Substitutions in a helical minibinder designed against Mini-ribonuclease 3

The starting design was a 69-residue minibinder that laid two helices against Mini-ribonuclease 3 from Lachnospiraceae. Structures and outcomes alike came from computational prediction, not from an assay.

Target: MEEGMMDLYSSIKERFTLPDVDLRTYSPLALAFLGDGVFEILIRTLIVGEGNLGAGNLHGYSAHIVKASSQRQLLEAVEEELTEEETDIYRRGRNAKSPTRSKNASMADYRIATGYEVLLGYLYLQGKQDRIFELVDLGLRRTGLWRRRS

Starting design: GEAELREAVRDVREAVRSDAREFLAEIREHFRGAPDSPEAKGALAYVSGYPERREERRAQEIRDDAANQ

This is the structural model for those sequences.
């Protein structure tokens, strides 16, 4: 399987001759920058791939799932399933300066959503595409944010 | 109410700006030897719009969620 089918990151790295990198040197927002895109392409693929949605509402469907409050729900739904390494990366991305019961729920949403995107970006750069699918699928099922037609 | 909504938006905007400062500072540090080089300018230009779009997107999500409550 290694030679015949590669995850997206490995394919891009090979095609464009990207250097090896030490993932520990990436800033949280660099990882979130990437994880934001990874999550969005996954969700957009689900929305378009379901096949019979009206074109005029595709943005609205995507925005509902990718917004910070939804990302928080997705992370919380799978938090107990994270490995120790994944938990550590998530918490670093959450901005661990002081884990706050923020004065408002929107700050908690933002911090947890950022940690979720950092985790996804981290997994992506490790070539762990299947793990990303597993966590997102489980989160969507547990939260009901994605309604399966069949 | 309205005051709590404004505070939430303000708090999240500042958090996004703080994260962005760290991100951009790391890029500038990488190019410390040649801060005005084409490589440094190119990297900053490439990523400069992302923090602003992220800030506005996260702020609008808060307002939209409040409006749908």
């Amino acid at each position: 399987m290694e030679e015949g089918m590669m995850d997206l990151y490995s394919s891009i790295k090979e095609r464009f001759t990207l250097p090896d990198v030490d993932l520990r040197t990436y800033s949280p927002l660099a990882l979130a920058f990437l994880g934001d895109g990874v999550f969005e392409i996954l969700i957009r693929t689900l929305i378009v791939g379901e096949g019979n949605l009206g074109a005029g509402n595709l943005h609205g469907y995507s925005a509902h799932i990718v917004k910070a409050s939804s990302q928080r729900q997705l992370l919380e739904a799978v938090e107990e399933e994270l490995t120790e390494e994944e938990t550590d990366i998530y918490r670093r991305g959450r901005n661990a300066k002081s884990p706050t019961r923020s004065k408002n729920a929107s700050m908690a949403d933002y911090r947890i959503a950022t940690g979720y995107e950092v985790l996804l970006g981290y997994l992506y750069l490790q070539g762990k595409q299947d793990r990303i699918f597993e966590l997102v699928d489980l989160g969507l099922r547990r939260t009901g944010l994605w309604r399966r037609r069949s | 109410g309205e005051a709590e909504l404004r505070e939430a938006v303000r708090d999240v905007r500042e958090a996004v700006r703080s994260d962005a400062r760290e991100f951009l500072a790391e890029i500038r540090e990488h190019f410390r030897g040649a801060p005005d080089s084409p490589e440094a300018k190119g990297a900053l230009a490439y990523v400069s719009g992302y923090p602003e779009r992220r800030e506005e997107r996260r702020a609008q999500e808060i307002r939209d969620d409040a409006a749908n409550q």

Binder helix 1 ran past target Asn104, Met107 and Tyr110 toward Leu29 and Ser27. Helix 2 set two tyrosines against target Phe33 and directed arginines at target Asp36 and Glu117. Each trial altered the best design so far, termed the reference, initially the starting design.

Trial 1 made R57N+E61L in helix 2. Arg57 had formed a salt bridge with target Asp36, while Glu61 had rested against target Lys67 and hydrogen-bonded to the Ala68 backbone. The pair made the predicted interaction much weaker, and no reliable binding arrangement emerged. Asparagine is short and neutral, and leucine's side chain cannot hydrogen-bond, so either lost link could have mattered.

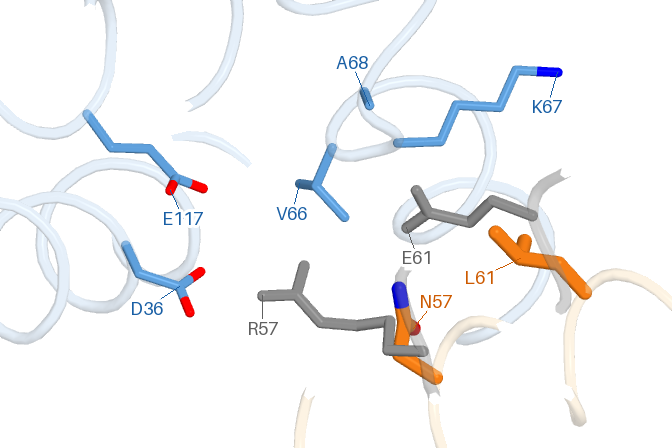
R57N+E61L overlaid on the reference pose near target Asp36, Lys67 and Ala68, with old side chains gray, new ones orange and target residues blue. The close-ups each come from a single predicted structure, whose polar contacts are dashed; the text counts only contacts that most of the models share.

Trial 2 tested Y50H+E61K. Tyr50, in helix 2, had touched target Leu29 and Phe33 and hydrogen-bonded to Asp36; Glu61 had adjoined target Lys67 and Ala68. This variant was probably a far weaker binder than the reference. Its placement was uncertain, but histidine offers less nonpolar surface, and lysine may have repelled target Lys67.

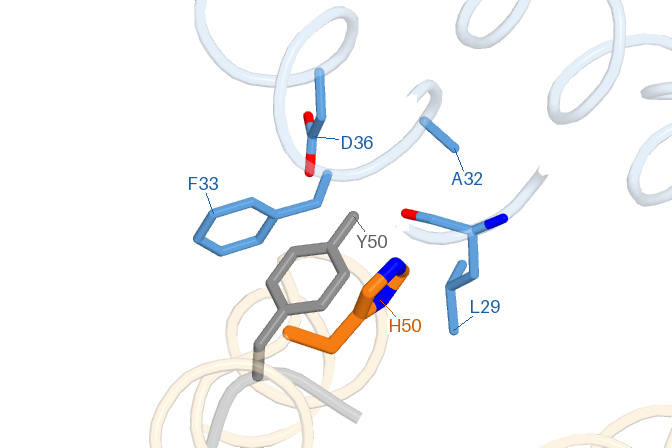
Y50H overlaid on the reference pose beside target Leu29, Phe33 and Asp36.

Trial 3 introduced A8H+D19V in helix 1, where Ala8 had touched target Asn104 and Asp19 had hydrogen-bonded to target Tyr110. The prediction was a large loss in affinity, with no dependable pose. Crowding by histidine or removal of the hydrogen bond could have been responsible.

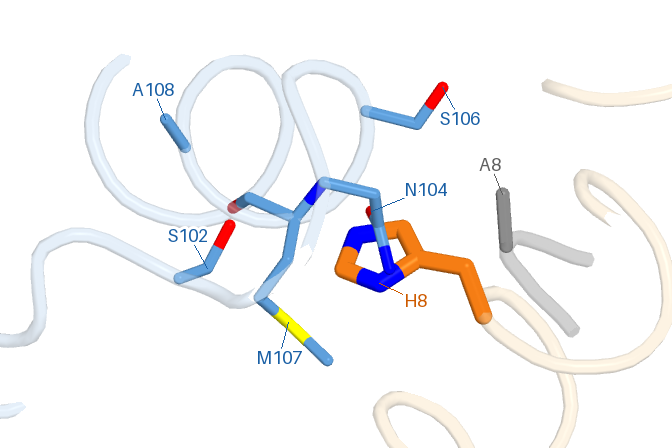
A8H overlaid on the reference pose near target Asn104 and Met107.

Trial 4 combined F23W+R58I. Phe23, in helix 1, had covered target Leu29 and Ala30. Arg58, in helix 2, had lain against target Ala68 and Tyr110, hydrogen-bonded to Gln71 and paired with Glu117. Computed affinity turned out much lower, and the binder could not be placed confidently. Isoleucine lacks arginine's reach and charge, although tryptophan's bulk may also have interfered.

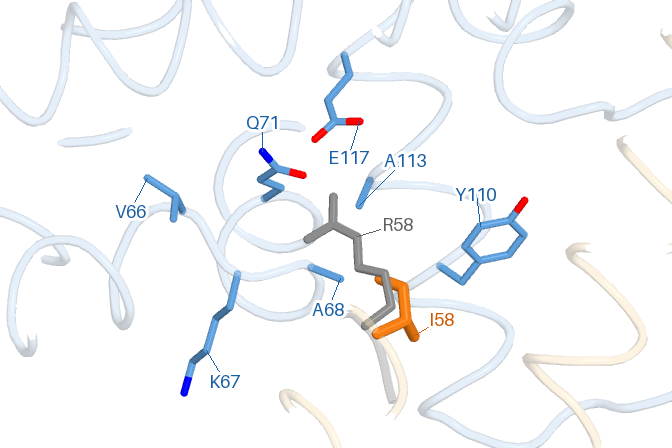
R58I among target Ala68, Gln71, Tyr110 and Glu117.

Trial 5 made A15Y+R54V. Ala15, in helix 1, had nestled against target Met107 and Tyr110. Arg54, in helix 2, had touched target Leu29, hydrogen-bonded to Thr114 and paired with Glu117. The variant was expected to bind far more weakly than the reference, and its pose was unresolved. Tyrosine may not have fitted alanine's space, and valine could not replace arginine's polar contacts.

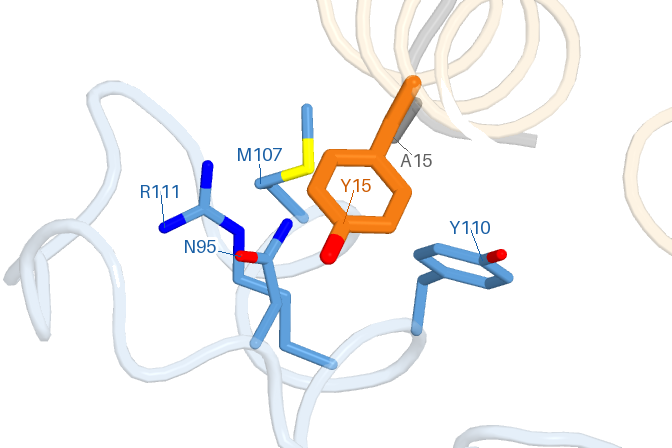
A15Y overlaid on the reference pose beside target Met107 and Tyr110.

Trial 6 tested E26L+E61H. Glu26, in helix 1, had hydrogen-bonded to target Ser27, and Glu61 to the target Ala68 backbone. The substitutions likely made the binder much looser. No trustworthy pose was obtained, perhaps because two carboxylates suited to polar partners were removed together.

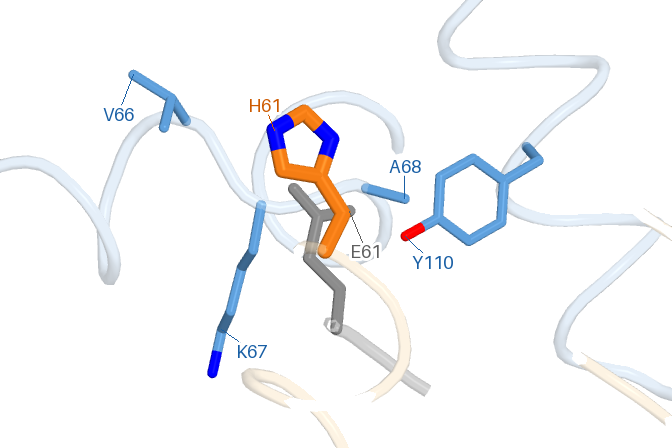
E61H near target Lys67 and Ala68.

Trial 7 introduced R32K+A59V. Neither Arg32, in a loop, nor Ala59, in helix 2, had touched the target consistently. The pair made the predicted interaction much stronger, and the variant became the reference. Neither new residue made a steady contact, and binder Asp65 lost its hydrogen bond to target Ser69, so the contacts did not explain the gain. An effect on the binder's own fold was possible.

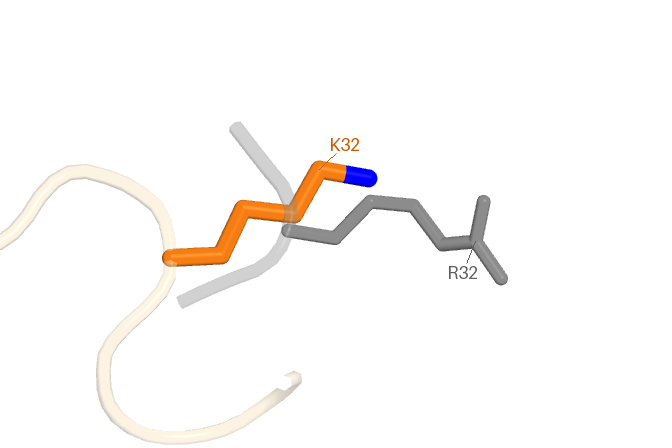
R32K, with the old binder overlaid on the new pose and no target residue close enough to draw.

Trial 8 made R54G+R58P. Both arginines had paired with target Glu117, and in this reference Arg58 also hydrogen-bonded to the target Val66 backbone. The variant was probably a far weaker binder, and it had no well-defined pose. Besides removing both salt bridges, glycine and proline could have destabilized helix 2.

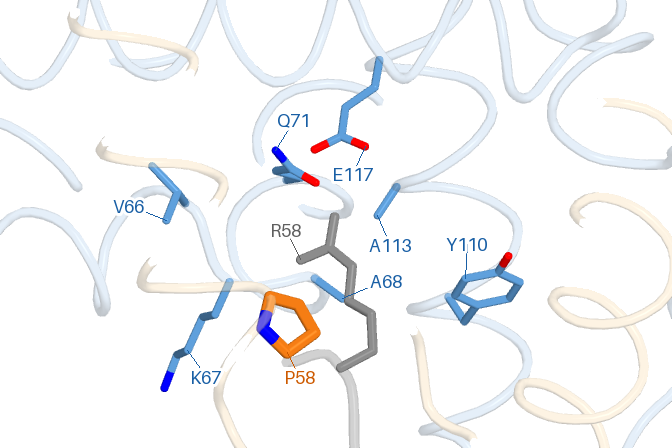
R58P overlaid on the reference pose near target Val66, Gln71, Tyr110 and Glu117.

Trial 9 combined F23L+R54Y. Phe23 had touched target Leu29 and Ala30, and Arg54 had engaged target Leu29, Thr114 and Glu117. A large loss in affinity was predicted. Leu23 met target Ala30 and Phe33, while Tyr54 lay against target Asp36 and hydrogen-bonded to Glu117. Binder Arg57 gained a salt bridge to target Glu40, but binder Glu26 lost contacts with target Ser27. A neutral hydroxyl was plausibly a poor replacement for a positive charge between two acids, though F23L may have contributed.

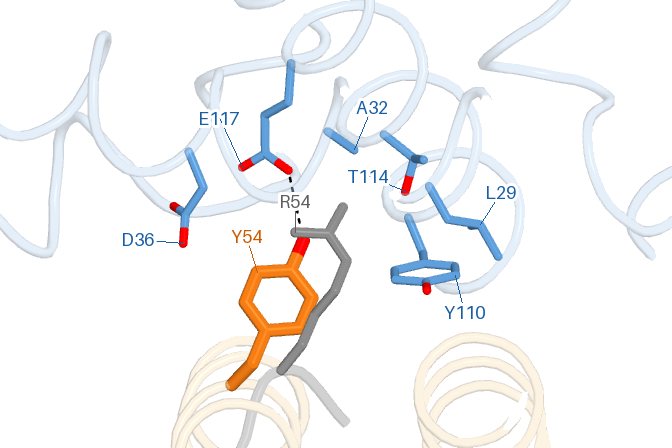
R54Y among target Asp36, Thr114 and Glu117.

Trial 10 tested V12M+E61Q. Val12, in helix 1, had touched target Ser106, Met107 and Tyr110, and Glu61 had adjoined target Lys67 and Ala68. Modelled affinity turned out much lower, with no credible pose. Methionine may have been too long for this site, or the charge beside target Lys67 may have been missed.

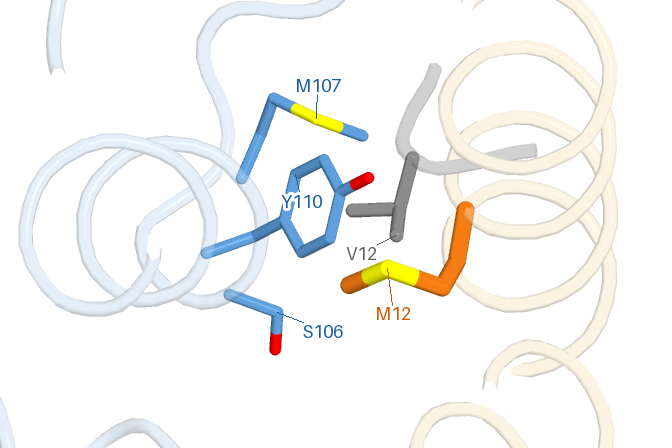
V12M against target Ser106, Met107 and Tyr110.

Trial 11 made R58S+E61Q. Arg58 had engaged target Val66, Ala68, Gln71, Tyr110 and Glu117, next to Glu61's contacts with target Lys67 and Ala68. The variant was expected to bind far more weakly than the reference. Ser58 only grazed target Tyr110, whereas Gln61 stayed against target Lys67 and traded the backbone hydrogen bond for one to Ser69. Loss of the arginine network seemed the likelier cause, though it was not isolated.

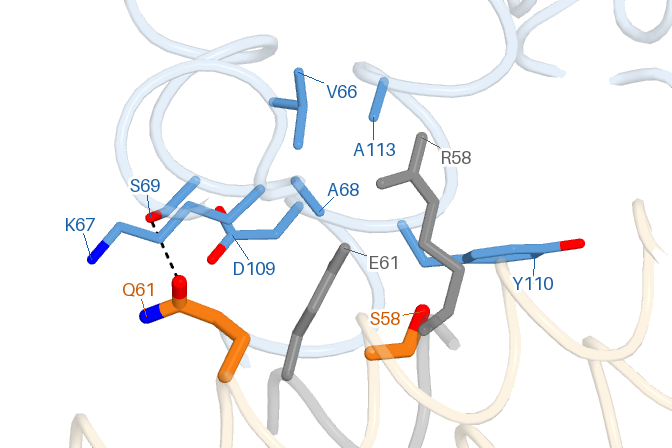
R58S+E61Q near target Lys67, Ala68, Ser69 and Tyr110.

Trial 12 introduced S18E+P51Y. Ser18, in helix 1, had brushed target Lys97, and Pro51, in helix 2, had rested on target Leu29. The pair likely made the binder tighter, and it was carried forward into the new reference. Glu18 formed a salt bridge with target Arg111. Tyr51 scarcely reached target Leu29, but binder Asp19 and Glu22 now lay against that leucine. Either the new charge pair or a more regular helix without proline could have helped.

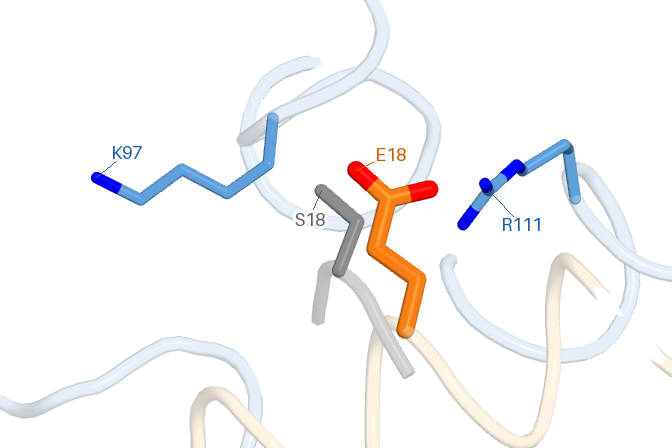
S18E near target Lys97 and Arg111.

Trial 13 tested E18S+F31Y in helix 1. Glu18 had paired with target Arg111, while Phe31 had made no steady contact. The predicted interaction was neither stronger nor weaker, so the reference was kept. Ser18 touched target Pro99, and Tyr31 remained off the interface. Unless F31Y compensated, the salt bridge was dispensable, suggesting that P51Y had mattered more in trial 12.

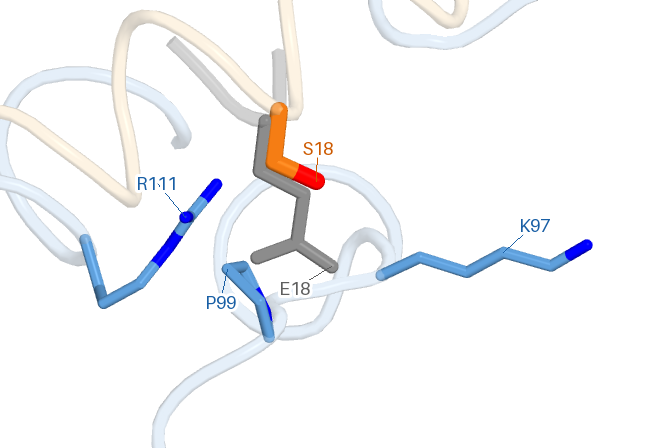
E18S near target Lys97, Pro99 and Arg111.

Trial 14 combined Y46W+R58F in helix 2. Tyr46 had touched target Phe33, and Arg58 had bonded to target Val66, Gln71 and Glu117. This variant was probably a weaker binder than the reference. Trp46 still met target Phe33, and Phe58 lay against target Ala68, Tyr110 and Ala113 without any polar bonds. The decline was milder than in other trials altering Arg58, perhaps because the ring preserved packing, although the accompanying substitutions differed.

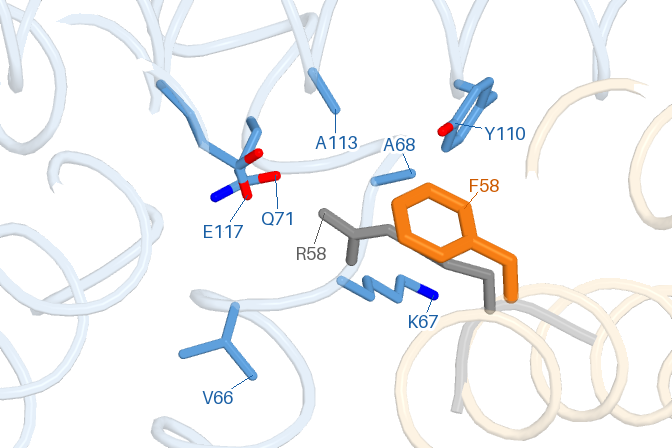
R58F among target Ala68, Tyr110, Ala113 and Glu117.

Trial 15 made V9I+R57K. Val9, in helix 1, had lacked steady target contact, and Arg57 had paired with target Asp36. No real difference in affinity was predicted, and the reference stood. Ile9 stayed off the interface, and Lys57 only skimmed target Glu40 and Val66. The lost salt bridge apparently mattered little, possibly because binder Tyr50 and Arg54 also engaged target Asp36.

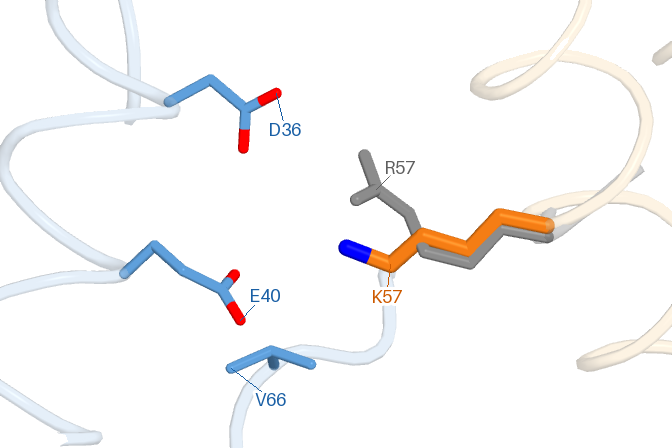
R57K near target Asp36, Glu40 and Val66.

Trial 16 tested E26N+Y50K. Glu26 had hydrogen-bonded to target Ser27, and Tyr50 had lain against target Phe33 and Asp36, hydrogen-bonding to the latter. Computed affinity turned out much lower. Asn26 hardly reached target Ser27, and Lys50 kept only the Phe33 contact. Salt bridges from binder Glu18 to target Arg111 and from binder Arg54 to target Asp36 also disappeared. Lysine apparently could not reproduce tyrosine's ring and hydroxyl, though shortening residue 26 may have added to the loss.

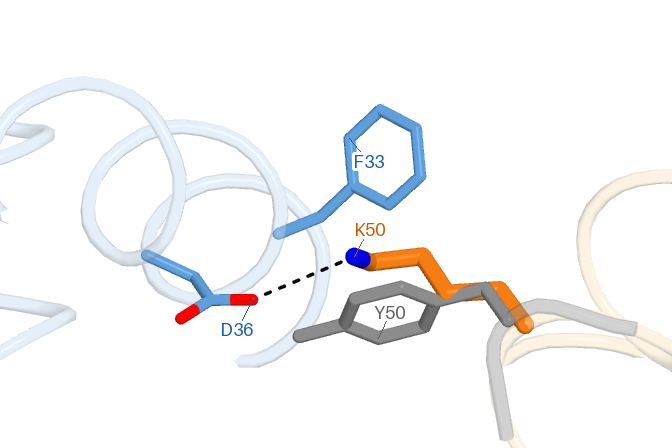
Y50K beside target Phe33 and Asp36.

The best design came from trial 12 and carried S18E+R32K+P51Y+A59V. It had a confidently modelled interface and was predicted to bind far better than the start.

Final design: GEAELREAVRDVREAVREDAREFLAEIREHFKGAPDSPEAKGALAYVSGYYERREERRVQEIRDDAANQ

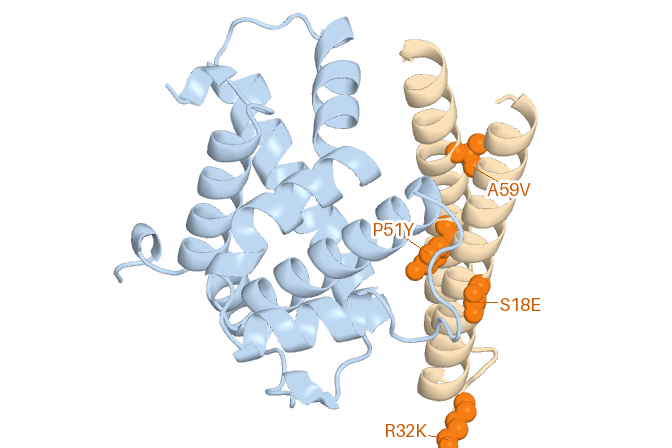
The final complex, with the target pale blue, the binder pale orange and side chains differing from the start as orange spheres.

Because substitutions came in pairs, preferences at single positions remained inferences. The predictions favored long, positively charged side chains at binder Arg54 and Arg58, both reaching target Glu117, and aromatics at binder Phe23 and Tyr50 around target Phe33, with the tyrosine hydroxyl on target Asp36. They also favored compact binder Val12 and Ala15 along target Ser106 to Tyr110, and acidic binder Asp19, Glu26 and Glu61 facing target Tyr110, Ser27 and Lys67, respectively. Binder positions 18 and 57 appeared more tolerant. The predicted gains came from pairs that left the main contact residues intact, while the changes to avoid were neutralizing Arg54 or Arg58, replacing Tyr50, enlarging the small contact residues of helix 1, and placing glycine or proline in helix 2.